# Fitting a minibinder to an Aquimarina lipocalin-like protein

Covering a polar surface means displacing its water and replacing the hydrogen bonds that water supplied. This site on a lipocalin-like domain-containing protein from Aquimarina poses that problem, with hydroxyls and carboxylates scattered among a few hydrophobic side chains. All structures and changes in binding below come from computation, without experimental confirmation.

Target: MSKKLIVFVLITLHITFSCNTDDDVVGTINKTFIIGQWQLSSSTKNGTTIDLDTCDLMETYVFTNANKVSITLYTSNTSDVCEEDSKTTYDYTVTDTHLTISKHSTFVISTPNASTLILTSKSSSDTYINTYTRK

Starting binder, 84 residues: SALEAEVEAMVARYQRQFDAIDREKEAIKARYAASEGDEHLRAYYELREIFRERQRLVNRFRRDLLAQLPYLPPEVQRRFLALI

Co-folded model of the target and the binder:
Amino acid sequence: MSKKLIVFVLITLHITFSCNTDDDVVGTINKTFIIGQWQLSSSTKNGTTIDLDTCDLMETYVFTNANKVSITLYTSNTSDVCEEDSKTTYDYTVTDTHLTISKHSTFVISTPNASTLILTSKSSSDTYINTYTRK
Amino acid sequence: SALEAEVEAMVARYQRQFDAIDREKEAIKARYAASEGDEHLRAYYELREIFRERQRLVNRFRRDLLAQLPYLPPEVQRRFLALI
Repeated sequence: MSKKLIVFVLITLHITFSCNTDDDVVGTINKTFIIGQWQLSSSTKNGTTIDLDTCDLMETYVFTNANKVSITLYTSNTSDVCEEDSKTTYDYTVTDTHLTISKHSTFVISTPNASTLILTSKSSSDTYINTYTRK
Repeated sequence: SALEAEVEAMVARYQRQFDAIDREKEAIKARYAASEGDEHLRAYYELREIFRERQRLVNRFRRDLLAQLPYLPPEVQRRFLALI
């Protein structure tokens, strides 16, 4: 069973998914995967690698079972030490193809392995691909 | 000394640049905190970029300051080293 094929076909054949596949199991599998702590490891803008610095690489997403995601951003202080700049908590929903962070953005998601989360979004005319590593 | 005065002037110029970039950063942070949707995502990427721009400014300041320090008396060197 291909997650990509199911999502592509679901636009046209939404209800053909097996009744023996519980929505809780499918949603739990995707939600179970995403729950935890994720740290930014790379970013591209329109296919070009963004040269992330040390504080960028501390950016953290924490997804909880309560449908909350906390996003923590870091910046350097005057002593060149990375400190928390902000921490914002949002509601989220997730499918096997999309992550919606309420009041923030909707991302196309990809999970090439158990430790990697890839979020793709558009901002204005630019496409960003952000890759996170599980912590 | 004339060199010490030149270094003080350089530090003052960098201080003004830090003040300006910090004002821009705070403006972006305010938009990030107050916005939703497309504007919020745009502010997020602007924030990541201004953070990196600020780090580049720090690196330039350190490089320029360290290039001048060996030509100053040791006591003056220690005073300026506290800034980086």

Each mutant is made from, and compared with, the working design, the best binder so far.

## Y45L

Binder Tyr45, on helix 2, hydrogen-bonds to target Ser121 and Asn130 and rests against Ser123 and Tyr128. Would leucine be an upgrade?

Prediction: No, a large downgrade. No reliable bound arrangement emerges. Leucine probably lacks the reach and hydroxyl that this patch favors.

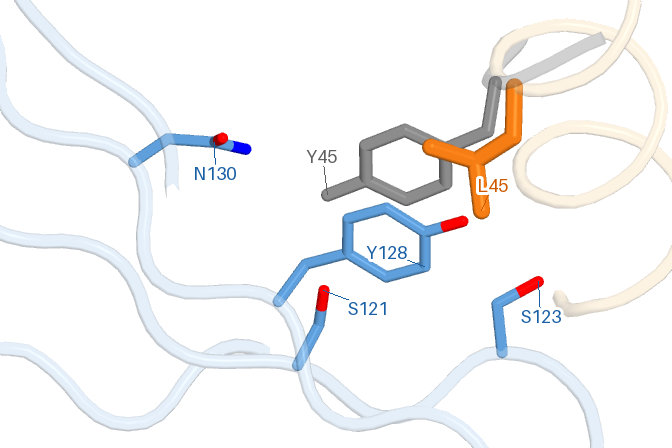
Y45L overlaid on the earlier pose, with the old side chain gray, the new one orange, and target Ser121, Ser123, Tyr128 and Asn130 blue. In every panel, a dashed line is a polar contact in that particular model; only those that persist from model to model count as bonds in the text.

## N59R and L66Y

Neither Asn59 nor Leu66, on binder helix 2, consistently touches the target. Is the binder improved by arginine and tyrosine here?

Prediction: It appears so, and both join the working design. Arg59 forms salt bridges with target Asp53 and Asp80 and hydrogen-bonds to Thr54, while Tyr66 makes no lasting contact. Charge pairing is the likely reason, though neither mutation is tested alone.

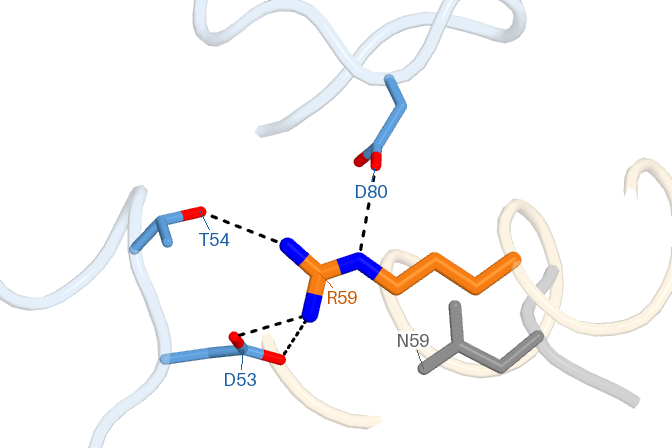
N59R beside target Asp53, Thr54 and Asp80.

## V58Y, R59H and R62Y

Along helix 2, Val58 touches target Asn77, Thr78 and Asp80, Arg59 pairs with Asp53 and Asp80, and Arg62 bonds to the Thr78 backbone. Is replacing all three a gain or a loss?

Prediction: Seemingly neither, so the working design stays. Tyr58 touches target Asp80, His59 hydrogen-bonds to it, and Tyr62 disengages. These contacts may offset the lost salt bridges.

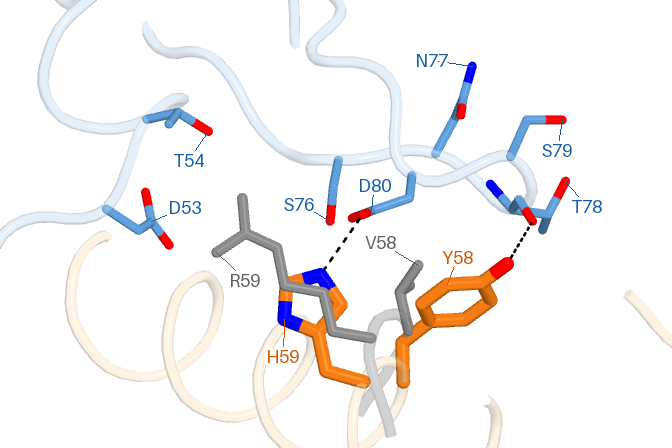
V58Y and R59H near target Asp53, Asn77, Thr78 and Asp80.

## E36D, R42Q and R48T

Binder loop residue Glu36 touches target Lys103. On helix 2, Arg42 bonds to target Ser124, and Arg48 to Ser43, Asn130 and Glu59. Would these three swaps be an upgrade?

Prediction: No, a steep downgrade, with no dependable placement on the target. Threonine is probably too short to sustain the Arg48 network, but the other mutations may contribute.

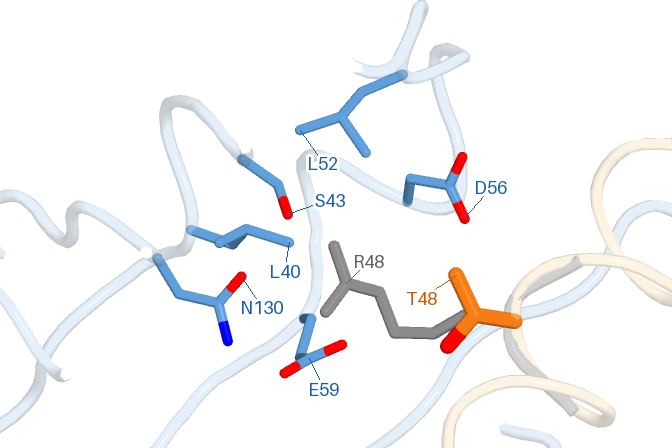
R48T overlaid on the earlier pose, near target Ser43, Glu59 and Asn130.

## E36S, R48P and R62F

Here binder Glu36 and Arg48 change alongside Arg62, which contacts target Thr78 and Ser79. Is the binder improved?

Prediction: It appears not; binding worsens sharply, and the complex cannot be modelled with confidence. Proline removes the Arg48 side chain's bonds and may kink helix 2, although its effect is not isolated.

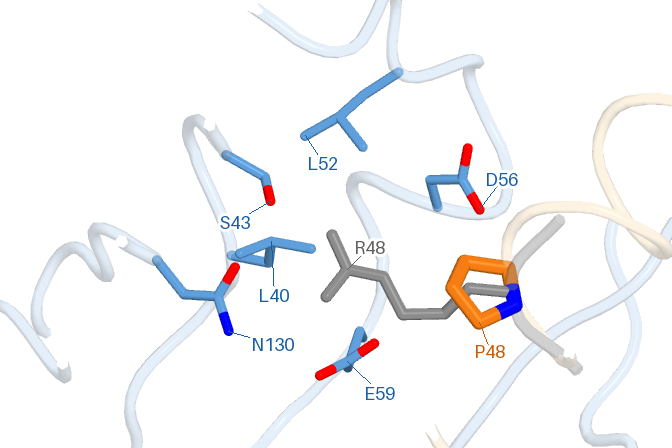
R48P overlaid on the earlier pose, near target Ser43, Glu59 and Asn130.

## G37Q, H40N and Y45L

Binder loop residue Gly37 bonds backbone to backbone with target Lys103. His40, on helix 2, meets target Tyr90 and His104, while Tyr45 bonds to Ser121 and Asn130. Is this mutant a gain or a loss?

Prediction: Seemingly a heavy loss, with no clear binding mode. Y45L alone does similar damage, so the other two cannot be judged.

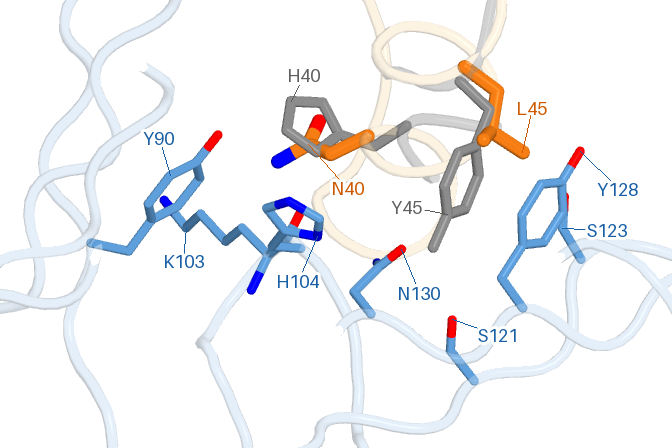
Y45L and H40N overlaid on the earlier pose, near target Tyr90, His104, Ser121 and Asn130.

## R56Q

Arg56, on binder helix 2, has no regular target partner. Suppose glutamine takes its place. Would that be an upgrade?

Prediction: No, more of a wash, and arginine stays. Gln56 only grazes target Asp53, suggesting that the position contributes little in this design.

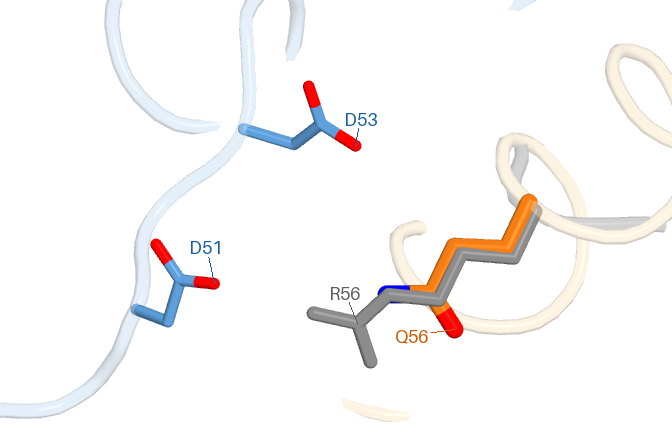
R56Q beside target Asp51 and Asp53.

## Y45V and L47V

Binder Tyr45 bonds to target Ser121 and Asn130, and Leu47, on the same helix, leans on target Leu73. Is the binder improved by two valines?

Prediction: It appears not; binding worsens greatly. Val45 retains only target Tyr128, and Val47 scarcely reaches Leu73. Shorter side chains plausibly cost both hydrogen bonds and packing.

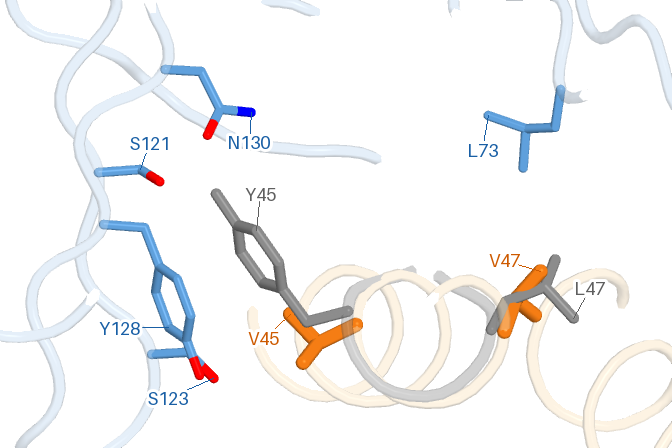
Y45V and L47V near target Leu73, Ser121, Tyr128 and Asn130.

## R52M and R62P

On helix 2, Arg52 forms a salt bridge with target Asp56, and Arg62 contacts Thr78 and Ser79. Is exchanging them a gain or a loss?

Prediction: Seemingly a wash, and neither mutation is kept. Met52 settles against target Ile50 and Leu52, perhaps trading charge pairing for hydrophobic contact. Pro62 has no stable partner.

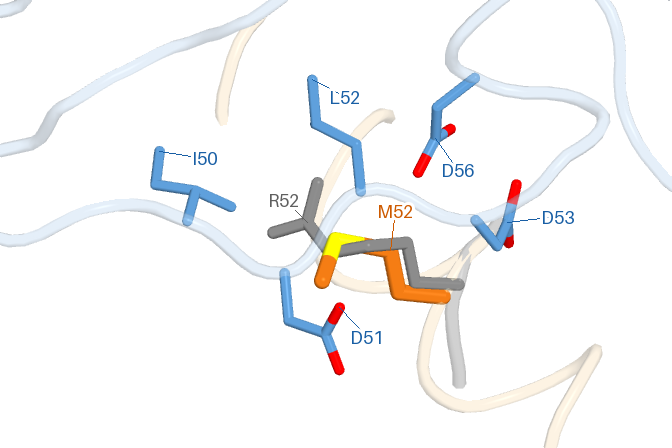
R52M near target Ile50, Leu52 and Asp56.

## F51T and Q55K

Midway along helix 2, Phe51 covers target Leu73, Thr75 and Asp85. Binder Gln55 bonds to target Thr54 and touches Asp53, Cys55 and Ser76. Would threonine and lysine be an upgrade?

Prediction: No, a large downgrade. Lys55 gains salt bridges to target Asp53 and Asp80, but Thr51 reaches only Thr75. Lost packing at either position may outweigh the added charge.

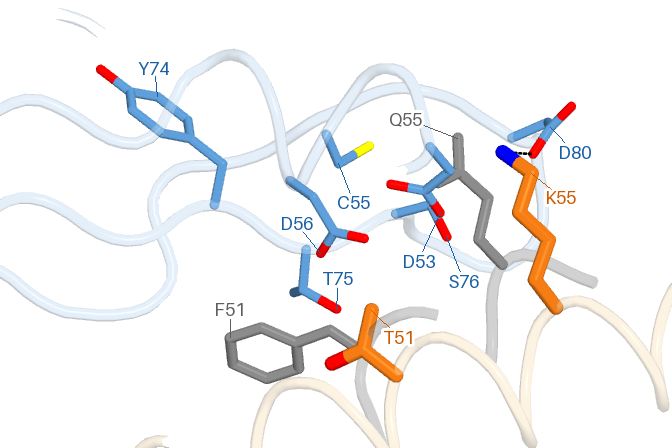
Q55K and F51T near target Asp53, Cys55, Thr75 and Asp80.

## S35A

Ser35, in the binder's loop, just brushes target Lys103. Is the binder improved by alanine?

Prediction: It appears not; little changes, and serine stays. Ala35 makes the same glancing contact, so the hydroxyl seems dispensable.

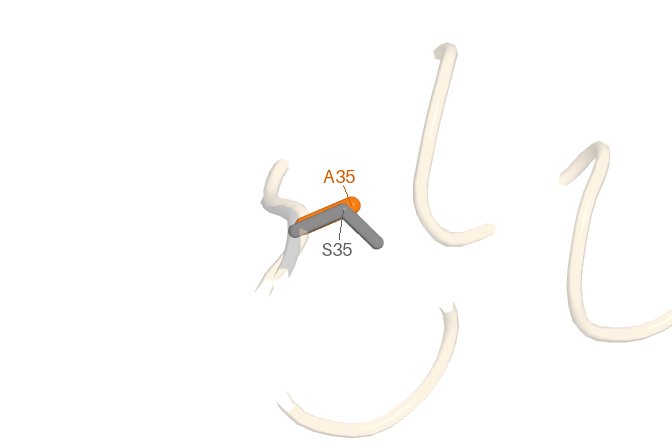
S35A, with no target residue close enough to draw.

## Y45W and R59Y

Binder Tyr45 bonds to target Ser121 and Asn130, while Arg59 pairs with Asp53 and Asp80. Are tryptophan and tyrosine a gain or a loss?

Prediction: Seemingly a loss. Trp45 lies against target Ile50, Tyr128 and Asn130 without the former hydrogen bonds, and Tyr59 finds no steady partner. Aromatic bulk apparently fails to replace the polar contacts, though either mutation could be responsible.

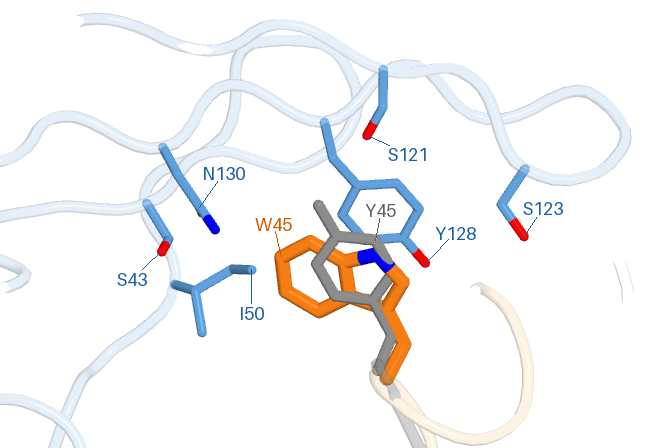
Y45W near target Ile50, Ser121, Tyr128 and Asn130.

## E36K and I84V

Binder Glu36 touches target Lys103, and the binder's terminal Ile84 bonds through its backbone to target Ser79. Would lysine and valine be an upgrade?

Prediction: No, more of a wash, and neither is adopted. Both contacts survive, probably because neither depends on the original side chain.

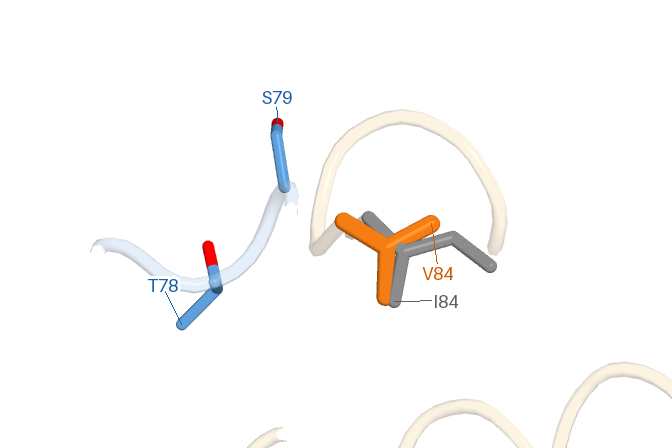
I84V beside target Thr78 and Ser79.

## K25I

Lys25, on binder helix 1, makes only faint contact with target Asp85. Is the binder improved by isoleucine?

Prediction: It appears so, and this becomes the working design. Ile25 has no persistent target contact, though binder Arg48 now also reaches target Leu40 and Tyr132. The contacts at position 25 do not explain the gain, which may be indirect.

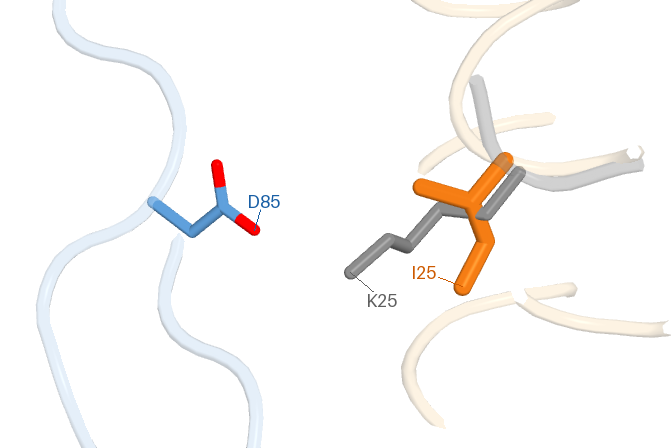
K25I beside target Asp85.

## E6A, Y32L and F51L

On binder helix 1, Glu6 has no consistent target partner and Tyr32 bonds to target Tyr90. Binder Phe51 covers target Leu73, Thr75 and Asp85. Is this mutant a gain or a loss?

Prediction: Seemingly a gain, and all three carry forward. Ala6 and Leu32 make no steady contact, while Leu51 preserves the packing and bonds through its backbone to target Thr75. Binder Arg56 also gains a salt bridge with target Asp51. Leucine may seat helix 2 better, but the credit cannot be divided.

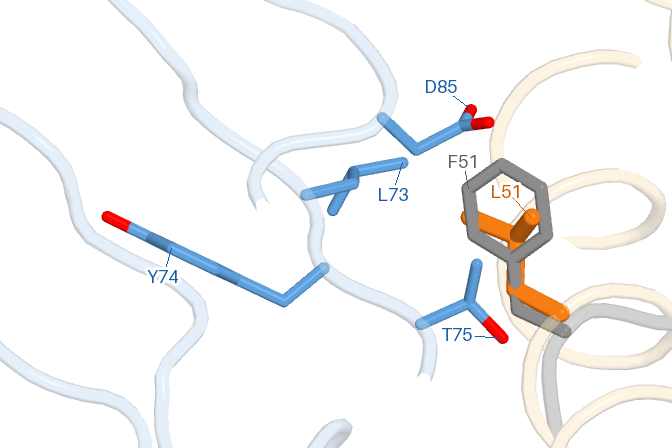
F51L among target Leu73, Tyr74, Thr75 and Asp85.

## L51I

Binder Leu51 now spans target Leu73, Thr75 and Asp85. Suppose its isomer, isoleucine, replaces it. Would that be an upgrade?

Prediction: No, a downgrade, so leucine stays. Ile51 loses the contact with target Asp85 and the hydrogen bond to Thr75, and binder Arg56 loses its bonds to target Asp51. Branching next to the backbone probably fits this spot less well.

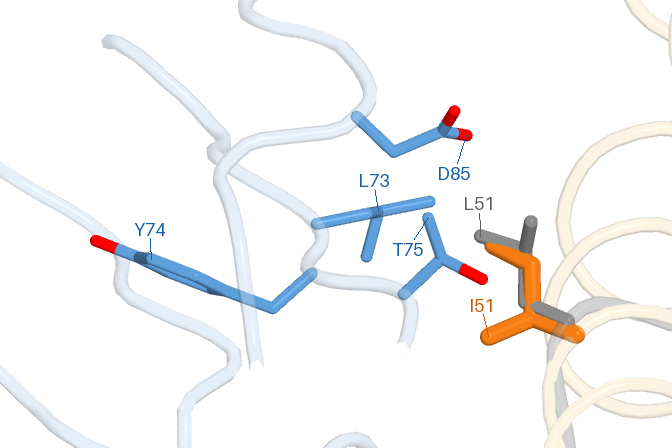
L51I among target Leu73, Tyr74, Thr75 and Asp85.

## What this target wants

The best design carries E6A, K25I, Y32L, F51L, N59R and L66Y. It is predicted to bind far better than the start, with a confidently modelled interface.

Final binder: SALEAAVEAMVARYQRQFDAIDREIEAIKARLAASEGDEHLRAYYELREILRERQRLVRRFRRDLYAQLPYLPPEVQRRFLALI

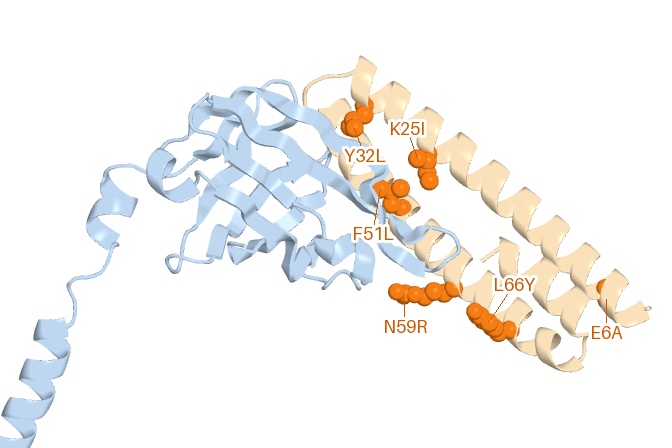
The final complex, with the target pale blue, the binder pale orange, and side chains that differ from the start as orange spheres.

The predictions favor an interface carried by binder helix 2. The clearest preference is tyrosine at 45, offering both a ring and a hydroxyl. Arginine at 48 links target Ser43, Glu59 and Asn130, although its importance is inferred from combined mutations. At binder position 51, leucine or phenylalanine spans target Leu73, Thr75 and Asp85.

Around this core, binder His40 and Tyr44 supply hydrogen-bonding rings, Leu47 adds hydrophobic packing, and Gln55 adds polar contacts. Arginines at 52, 56 and 59 complement the target's aspartates, though each is replaced in one mutant with little predicted change.

The predictions argue against aliphatic residues at 45 and, less directly, threonine or proline at 48. They also disfavor beta-branched side chains at 51, and giving up central packing for extra salt bridges.